# Mutations at the interface between an antibody Fv and an archaeal aromatic ring hydroxylase

Target, an aromatic ring hydroxylase from Archaea (possibly a single domain of it): MVKEEEVWKVLRGIVDPEIGANLVDLGLIYEVRVDNGKDIYVKMTLTIPGCPLMNVLPAMVEEKLSQLEGVGKITVQLTFDPPWTPDRMSKELRELYGW

Starting Fv: VH: EVQLQESGPSLVKPSQTLSLTCSVTGDSVRRRDNSWIRKFPGNKLEYMGYIYPFGSTNYHPSLKSRISITRDTSKNQYYLQLNSVTTEDTATYYCARHLYYYWGQGTSVTVSS VL: DIVLTQSPATLSVTPGDSVSLSCRASQSVQNLLHWYQQKSHESPRLLIKYATTLNSGIPSRFSGSGSGTDFTLSINSVETEDFGMYFCQQLYSTPWTFGGGTKLEIK

Folding the sequences together gives this model.
């Protein structure tokens, strides 16, 4: 049975290669849901649209989540509405970059 | 309320450098993507480039060899520098930010000898 | 570069008419397309974000539809303040390109 906290843990292990910080601390994960203990939905964004990562990061998320035991269907939705802002970063990451 | 205002020369001679300033009020220049766009005679709009919160830039490939976009957080401004201008750079120049939710008023620049 | 082709170049209408403006992309831009209005001596105004979402403060007579390569801006019952230029812009791939515009003018 897949729990939401396990999904968040996986997502925190995925790094944006242009920034060098994980997706959760960057605030790129807008929503996580687990249905019926197995089916995973992730809504995510990028720091800016129109970059090569638009196809890469969602695929990495799907790949990493597929390695969870008992996982069913995985849906990763990419959105830019609302646009990402630095306010979405964790407090620790904002302090590191001086915001 | 976020406001953007362009400033700079209205006339530049060919081969010189065009330098424009965007003054931002109501929000920090570091907190959003900040772009320069230009509108040519004939109503053609062209994205020129942006600088975003982490400080990196993206430039239109046709301009990459002669464009620079920078910012000064202490003045809450960002800048366009376009080297080696020609009459084809005659346009109205706009600053815009937050994926173009906000635009400045525009400033007209003529490149002429 | 992704080319956006807007048609028609000029659309002449009487206030009260309903109109549709076309924007076609040279390759898929998914839903990453904005529509702008620009009146004489003004800056562009964002009307529709991400193909279909009405921007805050924009009248409900404006709407957007489409995805992929074919997009439409519709104005239901054109008002006199709606005359001006309309541009589409893709944000799918840099450089972020604009269409050539459609001029909406009074007949």
């Amino acid at each position: 049975m897949v729990k939401e906290e396990e999904v968040w843990k996986v997502l925190r292990g995925i790094v944006d290669p242009e920034i060098g910080a994980n997706l959760v601390d960057l605030g790129l994960i807008y929503e996580v849901r687990v249905d019926n203990g197995k089916d995973i939905y992730v809504k995510m964004t990028l720091t800016i649209p129109g970059c090569p990562l638009m196809n890469v990061l969602p695929a990495m998320v799907e790949e990493k989540l597929s390695q969870l035991e008992g996982v069913g269907k995985i849906t990763v939705q990419l959105t830019f509405d609302p646009p990402w802002t630095p306010d979405r970063m964790s407090k620790e990451l904002r302090e590191l970059y001086g915001w | 309320e976020v406001q953007l205002q362009e400033s700079g020369p209205s006339l530049v001679k060919p081969s010189q450098t065009l330098s424009l300033t965007c003054s931002v009020t109501g929000d920090s220049v570091r907190r959003r993507d900040n772009s320069w766009i230009r509108k040519f005679p004939g109503n053609k709009l062209e994205y020129m480039g942006y600088i975003y919160p982490f400080g990196s830039t993206n430039y239109h490939p046709s301009l990459k060899s002669r464009i620079s976009i920078t910012r000064d957080t202490s003045k809450n401004q960002y800048y366009l520098q376009l080297n080696s201008v020609t009459t084809e750079d005659t346009a109205t120049y706009y600053c815009a930010r937050h994926l173009y939710y906000y635009w400045g008023q525009g400033t007209s620049v003529t490149v002429s000898s | 570069d992704i080319v956006l082709t807007q048609s028609p170049a000029t659309l002449s209408v009487t206030p009260g008419d309903s109109v549709s403006l076309s924007c076609r992309a040279s390759q898929s831009v998914q839903n990453l397309l904005h529509w702008y209005q620009q009146k004489s001596h003004e800056s562009p105004r964002l009307l529709i974000k991400y193909a279909t979402t009405l921007n805050s403060g924009i009248p409900s007579r404006f709407s957007g539809s489409g995805s992929g390569t074919d997009f439409t801006l519709s104005i239901n019952s054109v008002e006199t303040e709606d005359f001006g230029m309309y541009f589409c812009q893709q944000l799918y791939s840099t450089p972020w390109t604009f269409g050539g515009g459609t001029k909406l003018e009074i007949k």

The site lay mostly in target loops: Ile19, Thr47 to Gly50, Phe80, Asp81, Pro83 to Thr85, Met89, Gly98 and Trp99. Target helices added Leu26, Met54, Pro86 and Tyr97. Binder residues are marked HC (heavy chain) or LC (light chain) and numbered sequentially along each chain, not by an antibody scheme.

All structures and binding effects were computed, not measured, and may be mistaken. Each mutant was made from the best design so far and compared with it. At first this was the starting Fv, which could not be placed on the target with confidence.

## The CDR loops of both chains

HC Tyr101Asp in CDR-H3, together with LC Tyr92Asp in CDR-L3, left predicted binding about the same. Both mutations exchanged an aromatic ring for a short acidic side chain. The placement remained uncertain, so neither could be assigned contacts, and the starting Fv was retained.

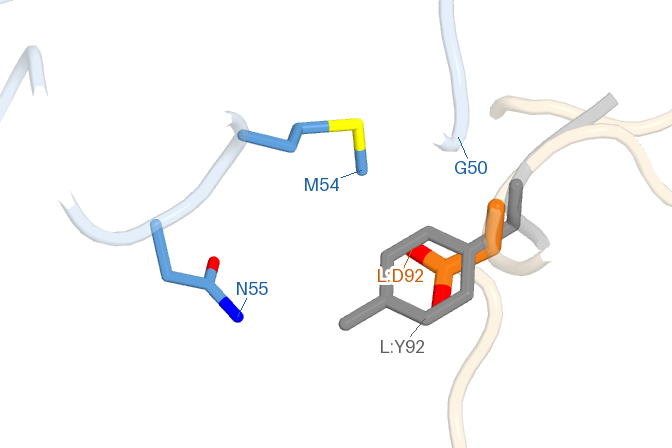
LC Tyr92Asp near target Gly50, Met54 and Asn55, with the old side chain gray, the new one orange and target residues blue. Dashes in these pictures mark polar contacts in a single prediction; the text counts only contacts that most of the models share.

LC Leu32Ala, in CDR-L1, was predicted to bind worse. Trimming leucine to a methyl group removes nonpolar surface, although without a dependable structure the loss could not be tied to any target residue.

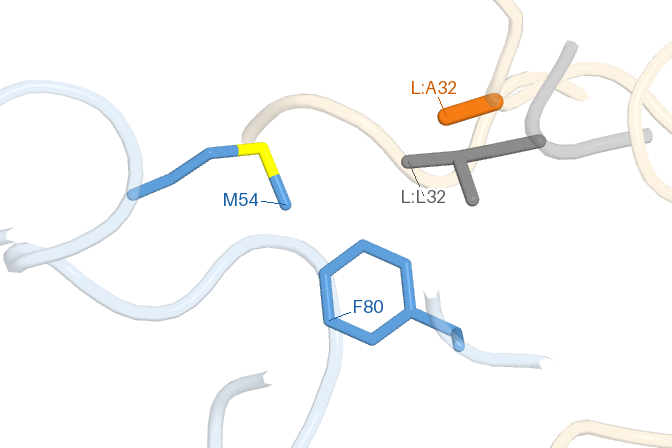
LC Leu32Ala with target Met54 and Phe80.

With HC Phe54Ile in CDR-H2, the modelled interaction got weaker. Isoleucine is also hydrophobic, but it is smaller and branches close to the backbone. The result suggested that nonpolar character alone was insufficient here, though the binding geometry stayed unresolved.

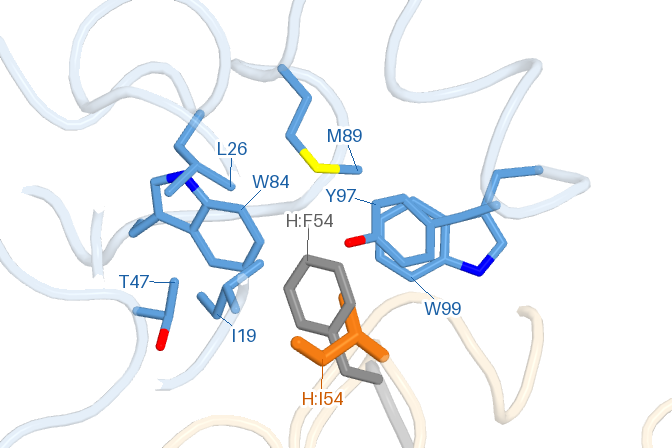
HC Phe54Ile among target Ile19, Leu26, Thr47, Trp84, Met89, Tyr97 and Trp99.

The pair HC Tyr52Asp and HC Tyr101Val was predicted to bind worse. It removed a ring from each of CDR-H2 and CDR-H3, introducing a charge in the former. No reliable contacts were available to show which mutation mattered.

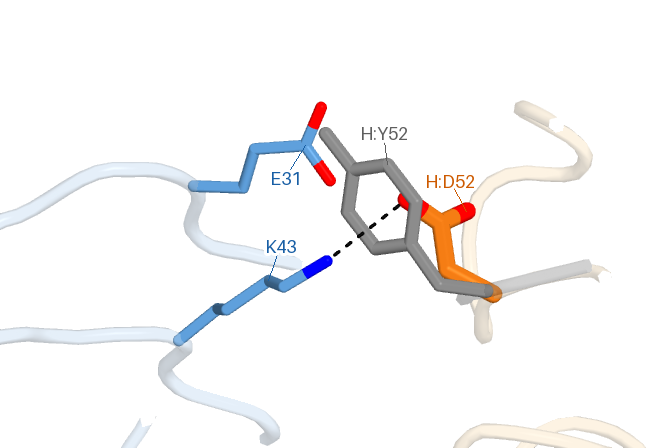
HC Tyr52Asp with target Glu31 and Lys43, the old binder laid onto the new pose.

Combining HC Asp33Asn in CDR-H1 with LC Leu91Thr in CDR-L3 weakened the modelled interaction. The first neutralised a charge with little change in shape, and the second made a hydrophobic side chain smaller and more polar. Their effects could not be separated, and the Fv again lacked a well-defined position.

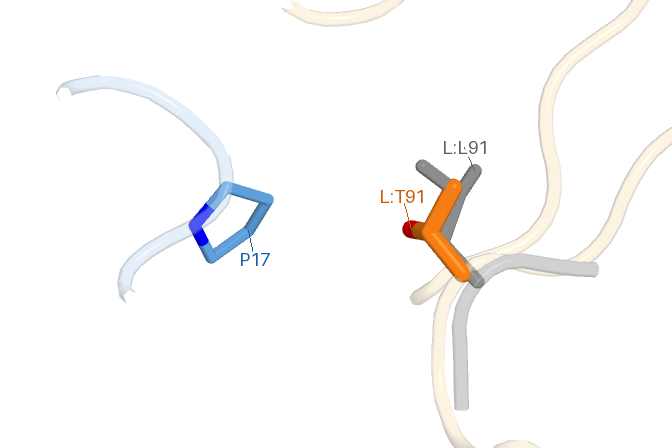
LC Leu91Thr with target Pro17, the old binder superimposed on the new pose.

## CDR-H2, CDR-H3 and CDR-L2

HC Tyr50Ile, in CDR-H2, was predicted to bind worse. Both the flat ring and its hydroxyl were lost, and the uncertain model could not distinguish between them as causes.

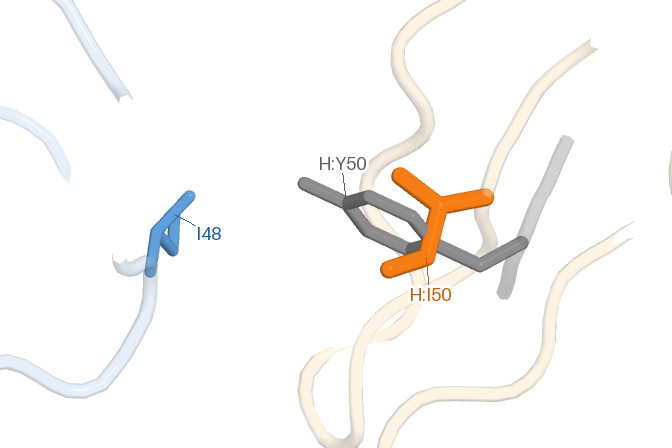
HC Tyr50Ile beside target Ile48.

For HC Leu99Phe in CDR-H3, the modelled interaction was weaker. The larger, stiffer side chain may have fitted less well than leucine, but there was no trustworthy structure in which to check this.

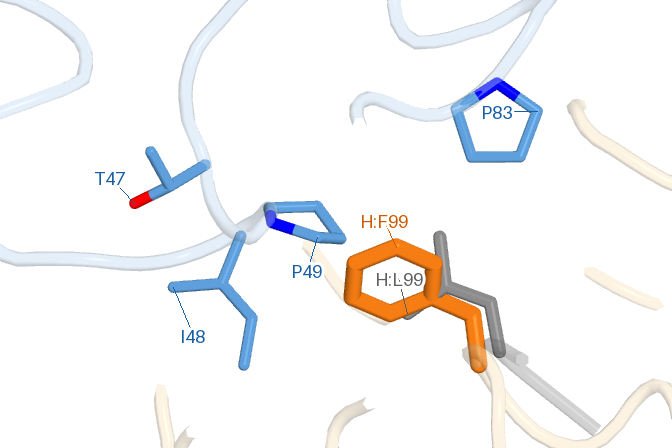
HC Leu99Phe with target Thr47, Ile48, Pro49 and Pro83.

A mutant carrying HC Tyr52Phe and LC Tyr50Arg was predicted to bind worse. CDR-H2 lost only a hydroxyl, whereas CDR-L2 exchanged a ring for a long, positively charged side chain. With the complex poorly defined, neither could be blamed alone.

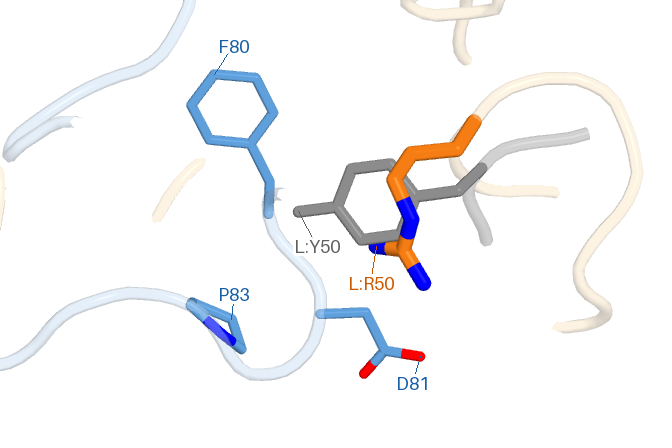
LC Tyr50Arg with target Phe80, Asp81 and Pro83.

## CDR-L3 and the first two HC loops

LC Leu91Arg made the modelled interaction weaker. No contacts could be assigned, but both this mutant and the one containing threonine here were consistent with a preference for a nonpolar side chain.

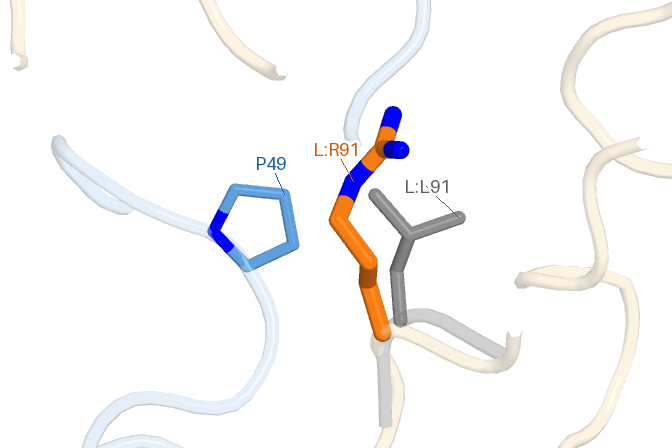
LC Leu91Arg beside target Pro49.

HC Arg30Ala, in CDR-H1, was predicted to bind worse. Alanine lacks the reach, charge and hydrogen-bond donors of arginine. The ambiguous placement left open which of these mattered.

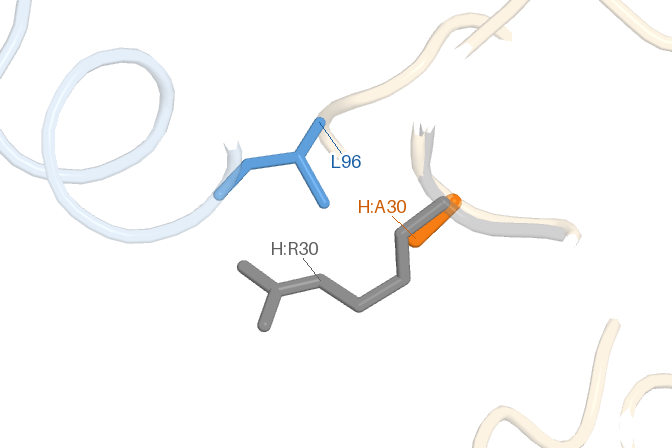
HC Arg30Ala with target Leu96, the old binder laid onto the new pose.

Under HC Phe54Met, the modelled interaction weakened. Flexible methionine thus did not replace phenylalanine any more than branched isoleucine had. This hinted at a need for the ring, although the mutant had no settled position on the target.

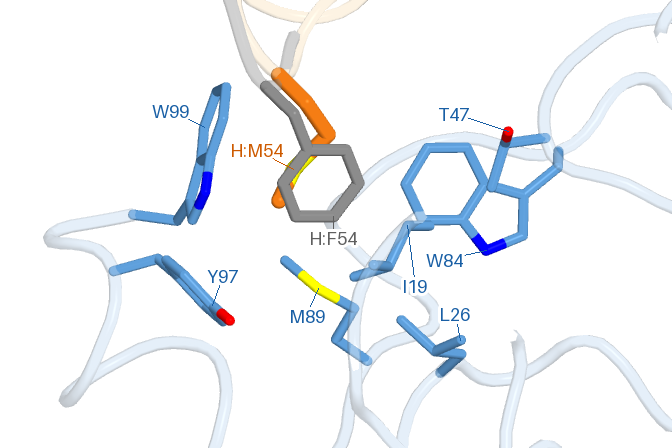
HC Phe54Met among target Ile19, Leu26, Thr47, Trp84, Met89, Tyr97 and Trp99.

LC Tyr92Asn was predicted to bind far better, and it became the best design so far. The Fv could now be placed with confidence, yet LC Asn92 only grazed target Gly50 and Met54. These contacts did not explain so large a gain. One possibility was that a small, neutral side chain let CDR-L3 settle against the target where tyrosine had been in the way. The similarly sized aspartate had brought no gain, but it was charged and had been accompanied by a second mutation.

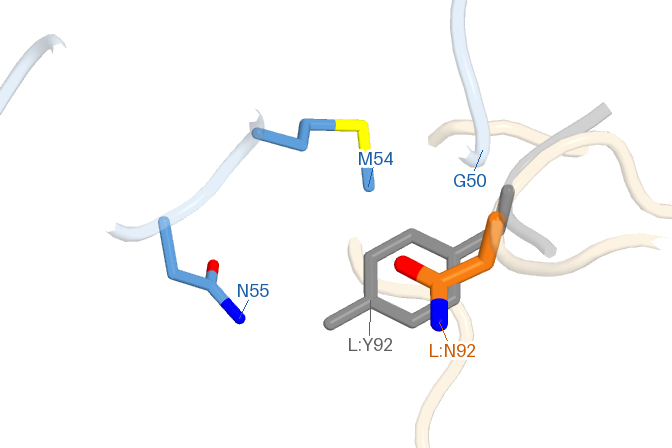
LC Tyr92Asn with target Gly50, Met54 and Asn55.

On this new background, HC Asp33Glu with HC Phe54Tyr made the modelled interaction far weaker. Beforehand, HC Asp33 had rested against target Ile48, and HC Phe54 had sat in a hydrophobic pocket formed by target Ile19, Trp84, Met89, Tyr97 and Trp99. Afterwards the Fv could no longer be positioned reliably. Either the longer acid or the added hydroxyl might have disturbed the fit, and both were discarded.

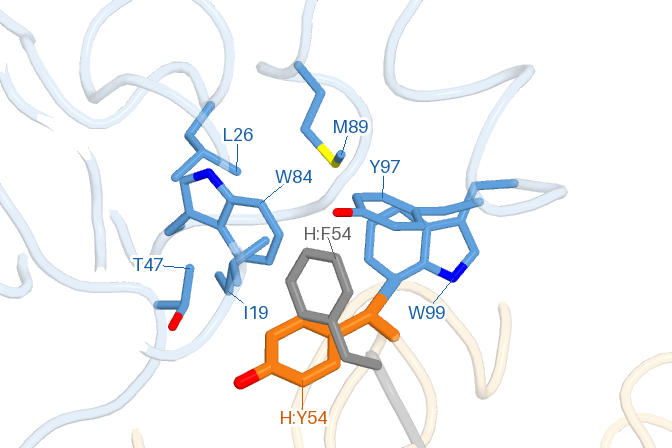
HC Phe54Tyr among target Ile19, Leu26, Thr47, Trp84, Met89, Tyr97 and Trp99.

## CDR-H2 and its neighbouring loops

HC Tyr52His was predicted to bind better and was carried forward alongside LC Asn92. The tyrosine had made only marginal contact with target Thr47 and Ile48, whereas histidine packed against both and formed a hydrogen bond to Thr47. Nearby, HC Phe54 gained contact with target Leu26, while HC Pro53 lost contact with target Trp99.

A compact ring with its own hydrogen-bonding atoms probably suited this adjacent pair of polar and nonpolar residues. Neither aspartate nor phenylalanine combines those features, although both had been tested only in double mutants of the starting Fv.

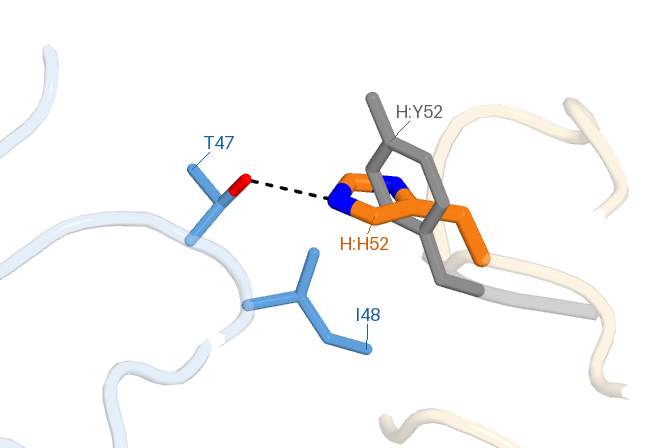
HC Tyr52His with target Thr47 and Ile48.

With HC Pro53Glu, the modelled interaction got weaker. Glutamate lay against target Trp84 and Pro86, just as proline had, but HC Phe54 no longer reached target Leu26. Proline may have held CDR-H2 in a shape that seated the neighbouring ring, and a carboxylate was probably a poor partner for this nonpolar patch. The proline was kept.

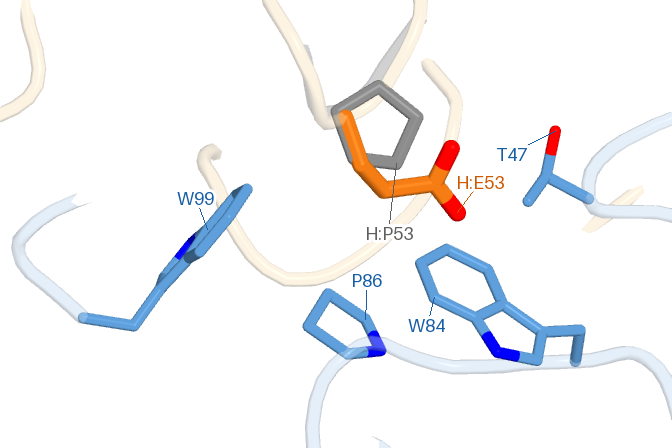
HC Pro53Glu with target Thr47, Trp84, Pro86 and Trp99.

HC Phe54Tyr, this time alone, was predicted to bind far worse. Of the target residues that had surrounded phenylalanine, tyrosine retained Ile19 and Trp99 but lost Leu26, Trp84, Met89 and Tyr97. HC Pro53 regained contact with target Trp99, which did not compensate. The pocket apparently lacked the room or the polar partner for a hydroxyl. This mutation could therefore have accounted for the earlier loss with HC Asp33Glu, whose own effect remained unknown. Phenylalanine stayed in place.

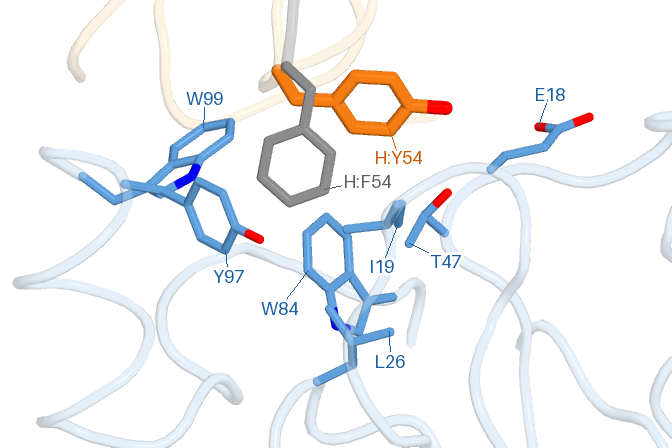
HC Phe54Tyr with target Glu18, Ile19, Leu26, Thr47, Trp84, Tyr97 and Trp99.

HC Arg31Asn in CDR-H1, paired with LC Trp96Tyr in CDR-L3, strengthened the modelled interaction, and both were kept. HC position 31 traded a salt bridge with target Asp87 for a hydrogen bond to target Trp99. LC Trp96 had packed against target Ile48 and Pro49. The tyrosine gave up Ile48, stayed against Pro49 and added a hydrogen bond to its backbone. HC Pro53 also recovered its contact with target Trp99.

A tyrosine hydroxyl can donate to an exposed backbone carbonyl, and surface salt bridges often contribute little because water competes for the charges. Either exchange might therefore have been favourable, but neither mutation was tested alone.

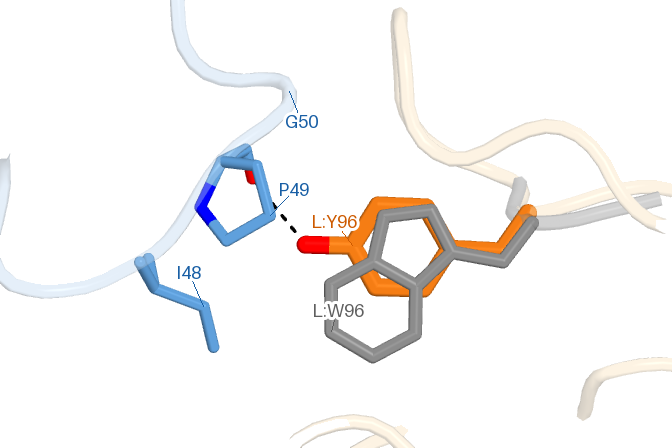
LC Trp96Tyr with target Ile48, Pro49 and Gly50.

## The assembled interface

The best design overall carried HC Arg31Asn, HC Tyr52His, LC Tyr92Asn and LC Trp96Tyr. It was predicted to bind far better than the starting Fv, with a confidently modelled interface.

Final Fv: VH: EVQLQESGPSLVKPSQTLSLTCSVTGDSVRNRDNSWIRKFPGNKLEYMGYIHPFGSTNYHPSLKSRISITRDTSKNQYYLQLNSVTTEDTATYYCARHLYYYWGQGTSVTVSS VL: DIVLTQSPATLSVTPGDSVSLSCRASQSVQNLLHWYQQKSHESPRLLIKYATTLNSGIPSRFSGSGSGTDFTLSINSVETEDFGMYFCQQLNSTPYTFGGGTKLEIK

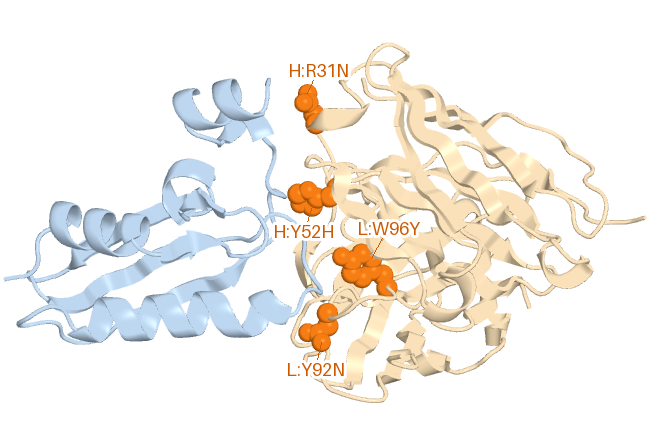
The whole final complex, with the target pale blue, the binder pale orange and side chains that differ from the start shown as orange spheres.

## What the predictions favour at this site

The clearest preference was for phenylalanine at HC position 54, in the pocket lined by target Ile19, Leu26, Trp84, Met89, Tyr97 and Trp99. Beside it, the models favoured proline at HC position 53, against target Trp84, Pro86 and Trp99. Hydrogen-bonding side chains lined the rim, where HC Arg30 reached the backbone of target Tyr97 and Gly98, and HC Asn31 engaged target Trp99.

The target loop from Thr47 to Gly50 was best served by close packing combined with neutral hydrogen bonds. HC His52 bonded to Thr47, while HC Asp33, Tyr50 and Leu99 covered Ile48. LC Leu91 and Tyr96 lay against Pro49, with the tyrosine bonding to its backbone. The backbones of LC Leu91 and Thr94 bonded to that of target Gly50. At the adjacent LC position 92, small, neutral asparagine gave the largest predicted gain despite making little contact itself.

Around target Phe80, the final model used LC Leu32 and Tyr50 for packing, with a backbone hydrogen bond from the tyrosine and a salt bridge between framework LC Lys49 and target Asp81. HC His98, Leu99 and Tyr101 enclosed target Pro83.

The predictions argued against adding a hydroxyl or substituting an aliphatic side chain at HC position 54, and against placing a charge at HC Pro53 or LC Leu91. With less structural support, they also disfavoured shortening HC Arg30 or LC Leu32, removing the ring of HC Tyr50, or enlarging HC Leu99.